Engineer: A tyrosine in a loop is the only aromatic residue at this site on UPF0102 protein DHH42_05930, from Eubacteriales. The target sequence is MRAEGIRGESLAEGYLKSKGYKIIGRNEKLMGIEVDLIATAPDGDVCFIEVKSRTTYSYGYALEAVTPAKIARYKRFINLYTQIHRLYDKTLRIDVIAVSGDDVEHIENVGG

The binder is a nanobody, numbered sequentially along its chain, and it starts as DVQLVESGGGVVQPGGSLRLSCVASGYLSSFRIIGWYRQAPGKEREKVAHILSSGSTGYADSAKGRFTISRDESKNTVYLQMNSLRPEDTAAYYCRAALRDRLRSYWGQGTLVTVSS

Modelled complex:
Amino acid sequence: MRAEGIRGESLAEGYLKSKGYKIIGRNEKLMGIEVDLIATAPDGDVCFIEVKSRTTYSYGYALEAVTPAKIARYKRFINLYTQIHRLYDKTLRIDVIAVSGDDVEHIENVGG
Amino acid sequence: DVQLVESGGGVVQPGGSLRLSCVASGYLSSFRIIGWYRQAPGKEREKVAHILSSGSTGYADSAKGRFTISRDESKNTVYLQMNSLRPEDTAAYYCRAALRDRLRSYWGQGTLVTVSS
């Protein structure tokens, strides 16, 4: 794992914890699909989180950074994860956390 | 898109009862989960109760024994019966639903419940 990726995930995790989220999974892989972070939001939602790390020269993070193809892969992951962990009584969502330097942007519910 | 319309809120004395209604634009059988949430002034929104497509229900600790969620498929309506109301139940109450084939959930506009003497 690259040092920038490790730092980005650590910053994202710290941000989420500071907002009352509980981290319940890291780098979870099912059927060749990997999700960076899985967390329970304060309202009980289970969030499947893509972490994007950028250098200080890379600025601007668009909502379209998570393509329809990536959303489809996440949905397959979530379907299986739900069955394994019996999350039938939970509302689920896909979130993105963009890290640029020390700045963190959290974009909720990108899964449509 | 799905539309959810809440009603039944109002002002009630402590110990009183209210029944909230949530009317959906689609068939209730198309939803995986339908729930009631509430948000008091200055506080975060919290889940109160849910009902699954199977009919299975669940409740927050603050609601157990006092609130009952139910549904009437013929009216495309989900109810929250609230008994033994307390001042701390004062909040805006919201209906939320997720379809079986989508992650995105839908929210109603909310109905106000005020419990005061």

What does the site look like?

Analyst: That tyrosine, Tyr88, lies in a loop running from Leu87 to Thr91. The site also takes in a helix carrying Lys75 and Ile78, strands carrying Asp45, Leu92 and Arg93, and the chain's end around Asn109 and Gly112. All structures and effects on binding here are predictions from computer models of the interface, not measurements. Each design is compared with the template, meaning the best design so far.

Engineer: Ser105, in the binder's CDR3, only grazes the target's Thr91. What does S105M do?

Analyst: Predicted binding is greatly reduced, and the model cannot place the binder with confidence. Methionine may be too long for the space available in this arrangement.

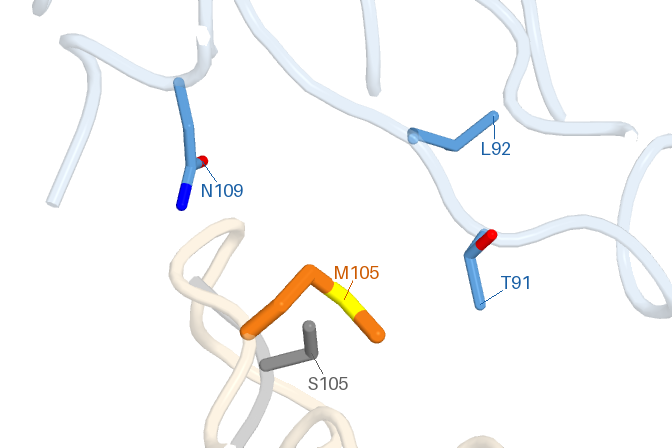
S105M beside target Thr91, Leu92 and Asn109, with the old side chain in gray, the new one in orange and target residues in blue. The close-ups each come from a single predicted structure, whose polar contacts are dashed; the description keeps to bonds found in a majority of the models.

Engineer: The binder's Leu103, also in CDR3, rests against target Lys75, Ile78, Leu92 and Ile94. What about L103F?

Analyst: The modelled interaction gets weaker, with no reliable docking. This largely hydrophobic patch should suit either side chain chemically, so the difficulty may be seating a rigid ring.

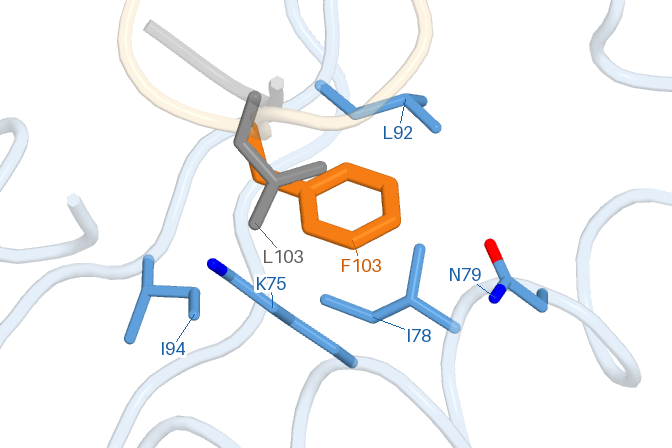
L103F with target Lys75, Ile78, Leu92 and Ile94.

Engineer: Next door, the binder's Arg104 lies against target Gly112. And R104H?

Analyst: Predicted binding is essentially unchanged, so the template stays. Histidine makes the same contact, which suggests that arginine's charge contributes little.

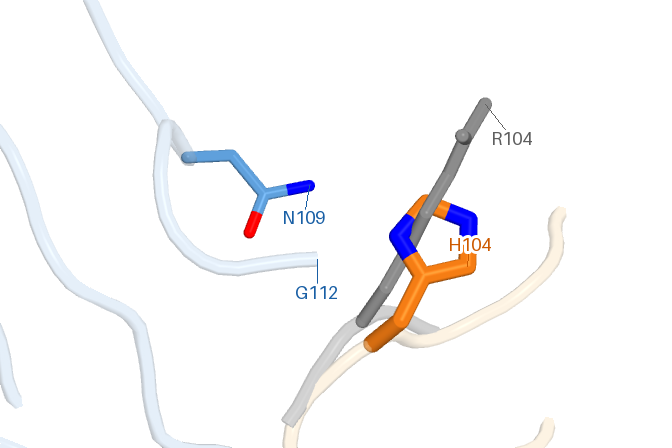
R104H near target Asn109 and Gly112.

Engineer: The binder's Ile33, in CDR1, touches target Asp89. Suppose I33L comes together with L103F at the hydrophobic patch and S105M beside Thr91.

Analyst: The modelled interaction gets much weaker, and no dependable pose emerges. Two of these substitutions already hurt singly, so this says little about I33L.

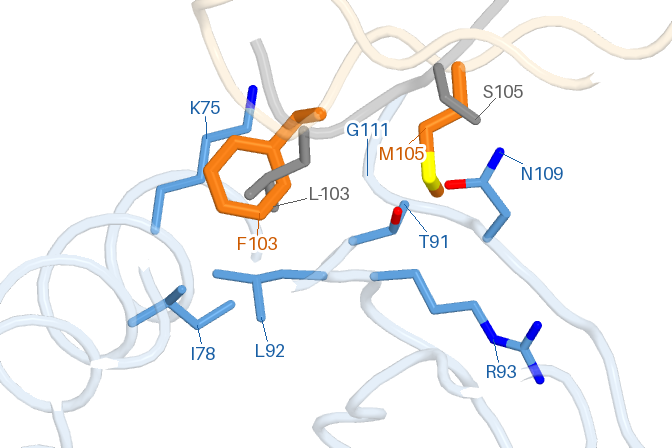
L103F and S105M with target Lys75, Ile78, Thr91, Leu92 and Asn109.

Engineer: What if Ser105, with its faint touch on Thr91, takes a polar substitution, S105Q?

Analyst: Predicted binding is again sharply reduced, and the placement is uncertain. Glutamine and methionine differ in polarity but are similar in length, which points to size as the problem on this template.

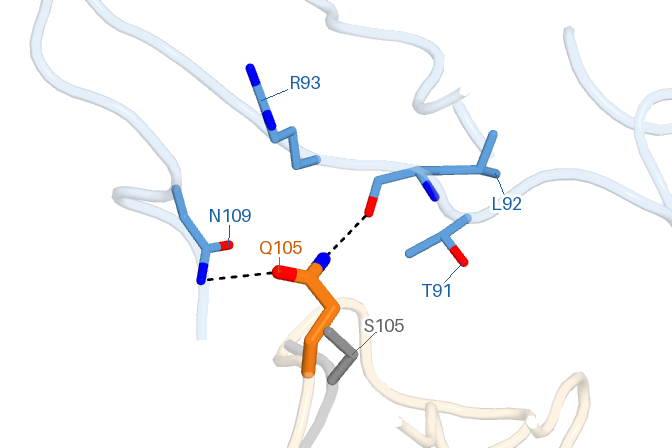
S105Q near target Thr91, Arg93 and Asn109.

Engineer: The binder's Arg32, in CDR1, hydrogen-bonds to the backbone of target Tyr88 and Lys90. How does R32F fare?

Analyst: It gives a weaker modelled interaction and no trustworthy pose. Phenylalanine's side chain has no hydrogen-bond donor, so the loop's backbone probably loses a partner.

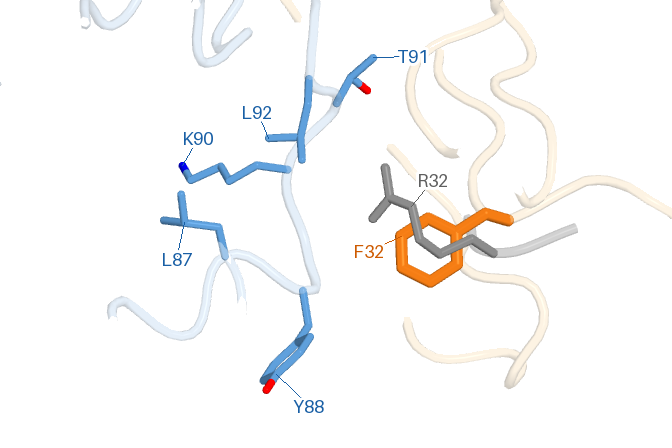
R32F beside target Leu87, Tyr88 and Lys90.

Engineer: In CDR3, the binder's Arg96 forms a salt bridge with target Asp45 and leans on Thr91. What happens with R96H?

Analyst: Predicted binding is heavily reduced, and the binder finds no convincing position. Histidine is shorter and mostly uncharged, so it probably cannot keep the salt bridge.

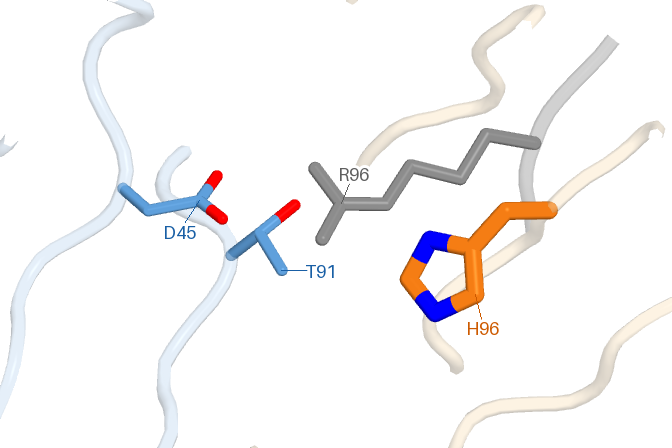
R96H with target Asp45 and Thr91.

Engineer: Ser54, in the binder's CDR2, has no lasting contact with the target. What does S54D bring?

Analyst: The modelled interaction stays about the same, and the substitution is not kept. The aspartate makes no lasting contact either, so its charge is probably too remote to matter.

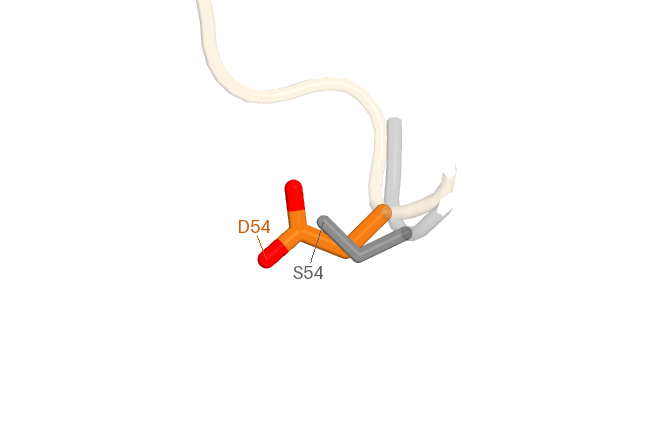
S54D, with no target residue close enough to be drawn.

Engineer: Back at Arg32 and its bonds to the Tyr88 and Lys90 backbone, what about R32W?

Analyst: Predicted binding is improved, and this design becomes the template. Trp32 keeps the hydrogen bond to Tyr88, though not to Lys90. Tryptophan has a ring NH to donate, which may explain why it fares better than phenylalanine.

Other contacts adjust too. The binder's Ile33 now reaches target Lys90, its Leu52 meets Asp89, and its Arg96 hydrogen-bonds to Thr91, while its Leu103 loses touch with Ile78 and Ile94.

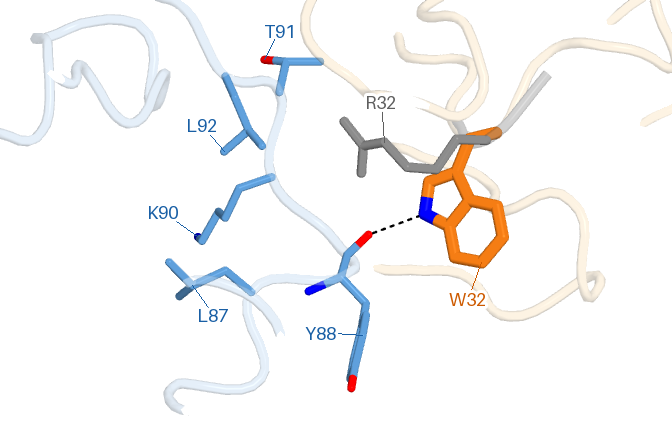
R32W beside target Leu87, Tyr88 and Lys90.

Engineer: Ile33 now sits against both Asp89 and Lys90. What does I33L do alone?

Analyst: The modelled interaction gets far weaker, leaving no credible pose. Leucine is the same size but branches farther from the backbone, so shape probably matters against this loop.

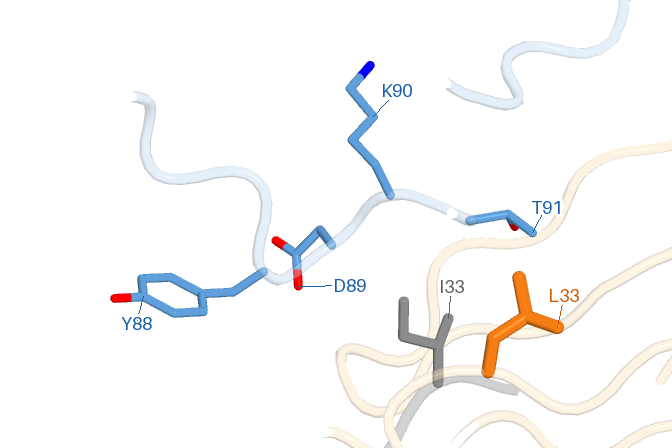
I33L with target Tyr88, Asp89 and Lys90.

Engineer: On this template, Leu103 contacts target Lys75, Leu92 and Arg93. How does L103F do here?

Analyst: Predicted binding is reduced. This time the ring does settle, against Lys75, Ile78, Leu92 and Ile94. Those contacts look reasonable and do not explain the loss.

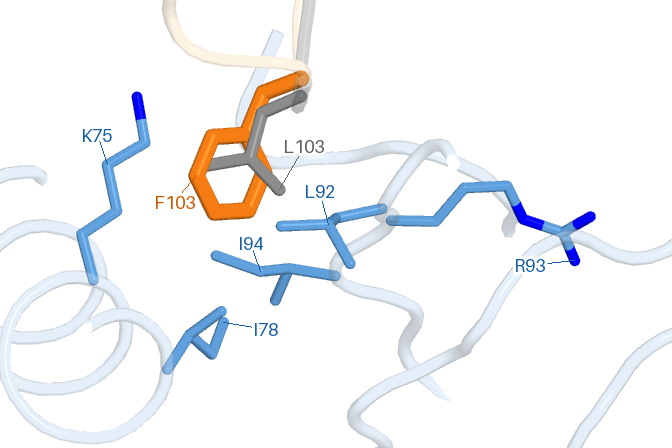
L103F among target Lys75, Ile78, Leu92, Arg93 and Ile94.

Engineer: Take F31D, L103F and R104F together. The binder's Phe31, in CDR1, has no stable target contact, Leu103 sits as before, and Arg104 just brushes Gly112.

Analyst: The modelled interaction gets stronger, and the template takes all three substitutions. The binder shifts its pose. Phe103 lies against target Lys75, Ile78, Asn79 and Leu92, Phe104 spreads over Asn109, Gly111 and Gly112, and Asp31 makes no stable contact. Glycines leave the backbone exposed, which plausibly suits a flat ring.

The binder's Arg100, in CDR3, gains hydrogen bonds to the backbone of Leu87 and Tyr88. In exchange, Trp32 loses its bond to Tyr88, Ile33 leaves Asp89, and Arg96 loses its bond to Thr91 and approaches the like-charged target Arg93. No single substitution can take the credit, though L103F, unfavorable alone, evidently depends on its company.

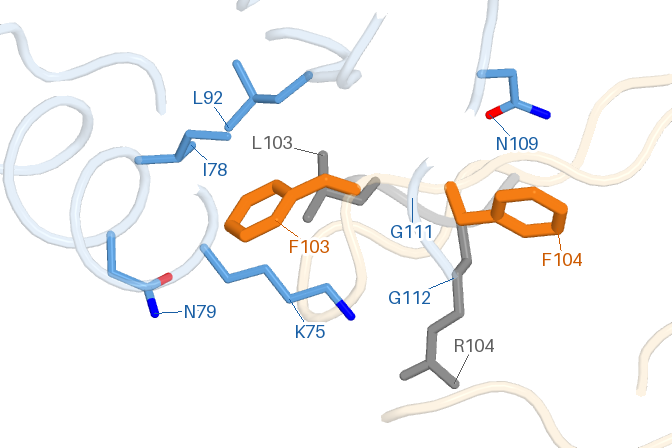
L103F and R104F with target Lys75, Ile78, Asn79, Leu92, Asn109, Gly111 and Gly112.

Engineer: The binder's Ala98, in CDR3, makes only glancing contact with target Thr91. What about A98S?

Analyst: With serine, predicted binding is reduced. It sits more closely against Thr91, and the binder's Arg102 gains a backbone-to-backbone hydrogen bond with target Gly112. The contacts do not account for the drop, though partly burying an unpaired hydroxyl could.

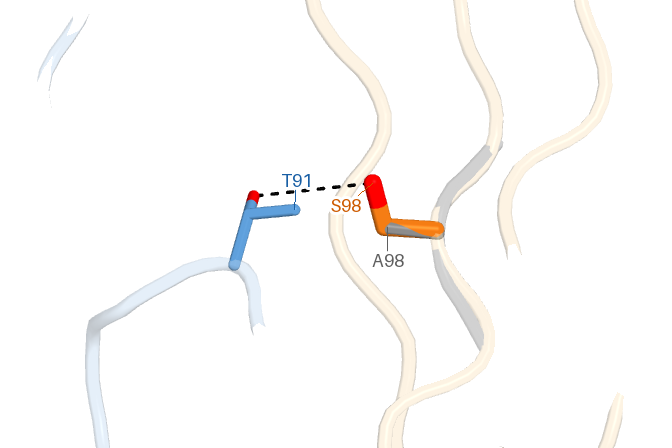
A98S beside target Thr91.

Engineer: Phe104 covers Asn109, Gly111 and Gly112. What follows from F104W?

Analyst: A much weaker modelled interaction. Tryptophan keeps Asn109 and Gly112 but loses Gly111. The binder's Arg100 also loses its bond to Tyr88, and its Ser105 loses a backbone hydrogen bond to Asn109. The larger ring probably nudges CDR3 out of position.

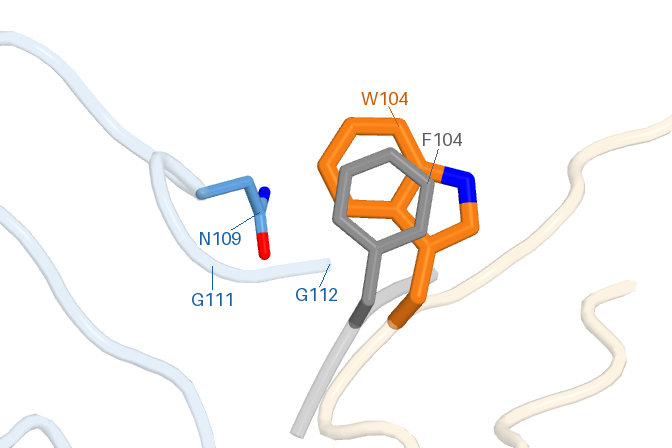
F104W with target Asn109, Gly111 and Gly112.

Engineer: In the template, Ser105 still has that backbone bond to Asn109. What does S105M do in this setting?

Analyst: Predicted binding is improved, and Met105 joins the template. It keeps the backbone bond and lays its side chain against target Thr91, Arg93 and Asn109, while Arg96 regains its hydrogen bond to Thr91. The same substitution is very costly in the starting design, so the shifted pose probably gives it room.

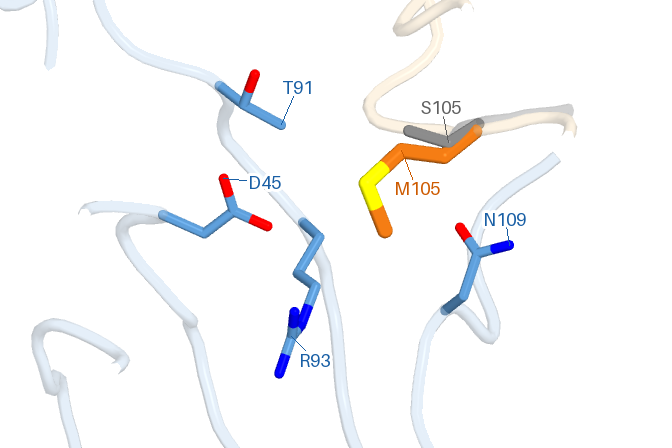
S105M with target Asp45, Thr91, Arg93 and Asn109.

Engineer: Now consider F103L, F104R and M105S together. Phe103 touches Lys75, Ile78 and Leu92, Phe104 covers Asn109 and the glycines, and Met105 meets Thr91, Arg93 and Asn109.

Analyst: The modelled interaction gets weaker, so the template stands. Leu103 contacts Lys75, Leu92 and Ile94, Arg104 reaches only Gly112, and Ser105 hardly meets Thr91. Ile33 returns to Asp89 and Arg96 moves away from Arg93, but the hydrogen bonds from Arg96 to Thr91 and from Arg100 to Tyr88 disappear. Trp32 and Asp31 are still present, so the three CDR3 residues appear to matter as a group.

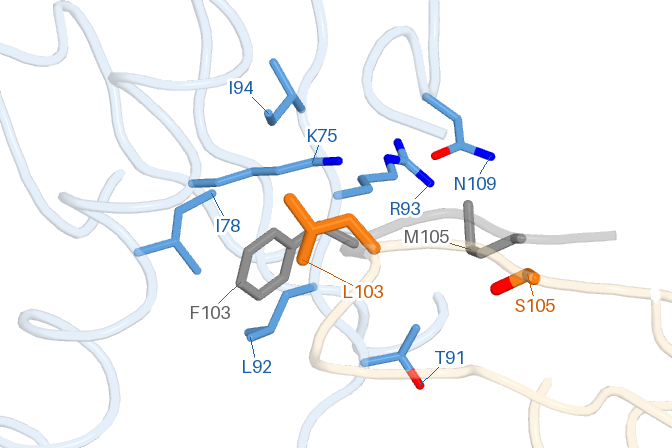
F103L and M105S with target Lys75, Ile78, Thr91, Leu92, Arg93 and Asn109.

Engineer: Which design comes out best overall?

Analyst: The one carrying F31D, R32W, L103F, R104F and S105M. Its predicted binding is greatly improved over the start, and its interface is modelled with confidence. Its sequence is DVQLVESGGGVVQPGGSLRLSCVASGYLSSDWIIGWYRQAPGKEREKVAHILSSGSTGYADSAKGRFTISRDESKNTVYLQMNSLRPEDTAAYYCRAALRDRFFMYWGQGTLVTVSS

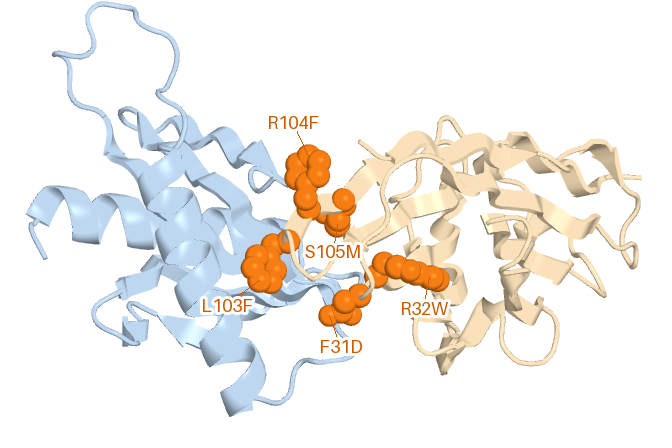
The whole final complex, with the target in pale blue, the binder in pale orange and the side chains that differ from the start as orange spheres.

Engineer: So what does this target want from a binder?

Analyst: The predictions favor an interface carried mainly by CDR3. The binder's Arg96 supplies a long, positive side chain for target Asp45, and its Arg100 donates hydrogen bonds to the backbone of Leu87, Tyr88 and Lys90. Phe103, Phe104 and Met105 are favored in combination, giving hydrophobic cover from Lys75, Ile78 and Leu92 across Thr91 and Arg93 to Asn109 and the glycines.

Around that core, the models favor a small, nonpolar Ala98 against Thr91 and a branched Ile33 against Lys90, with the binder's Leu52 on Asp89 and its Tyr37 on Asp43. Tryptophan at 32 helps in the earlier pose, although it keeps no steady contact in the final one.

The predictions argue against histidine at 96, leucine at 33, phenylalanine at 32, serine at 98 and tryptophan at 104. They also disfavor phenylalanine at 103 as a lone substitution, and a long side chain at 105 in the starting arrangement, where there appears to be no room for it.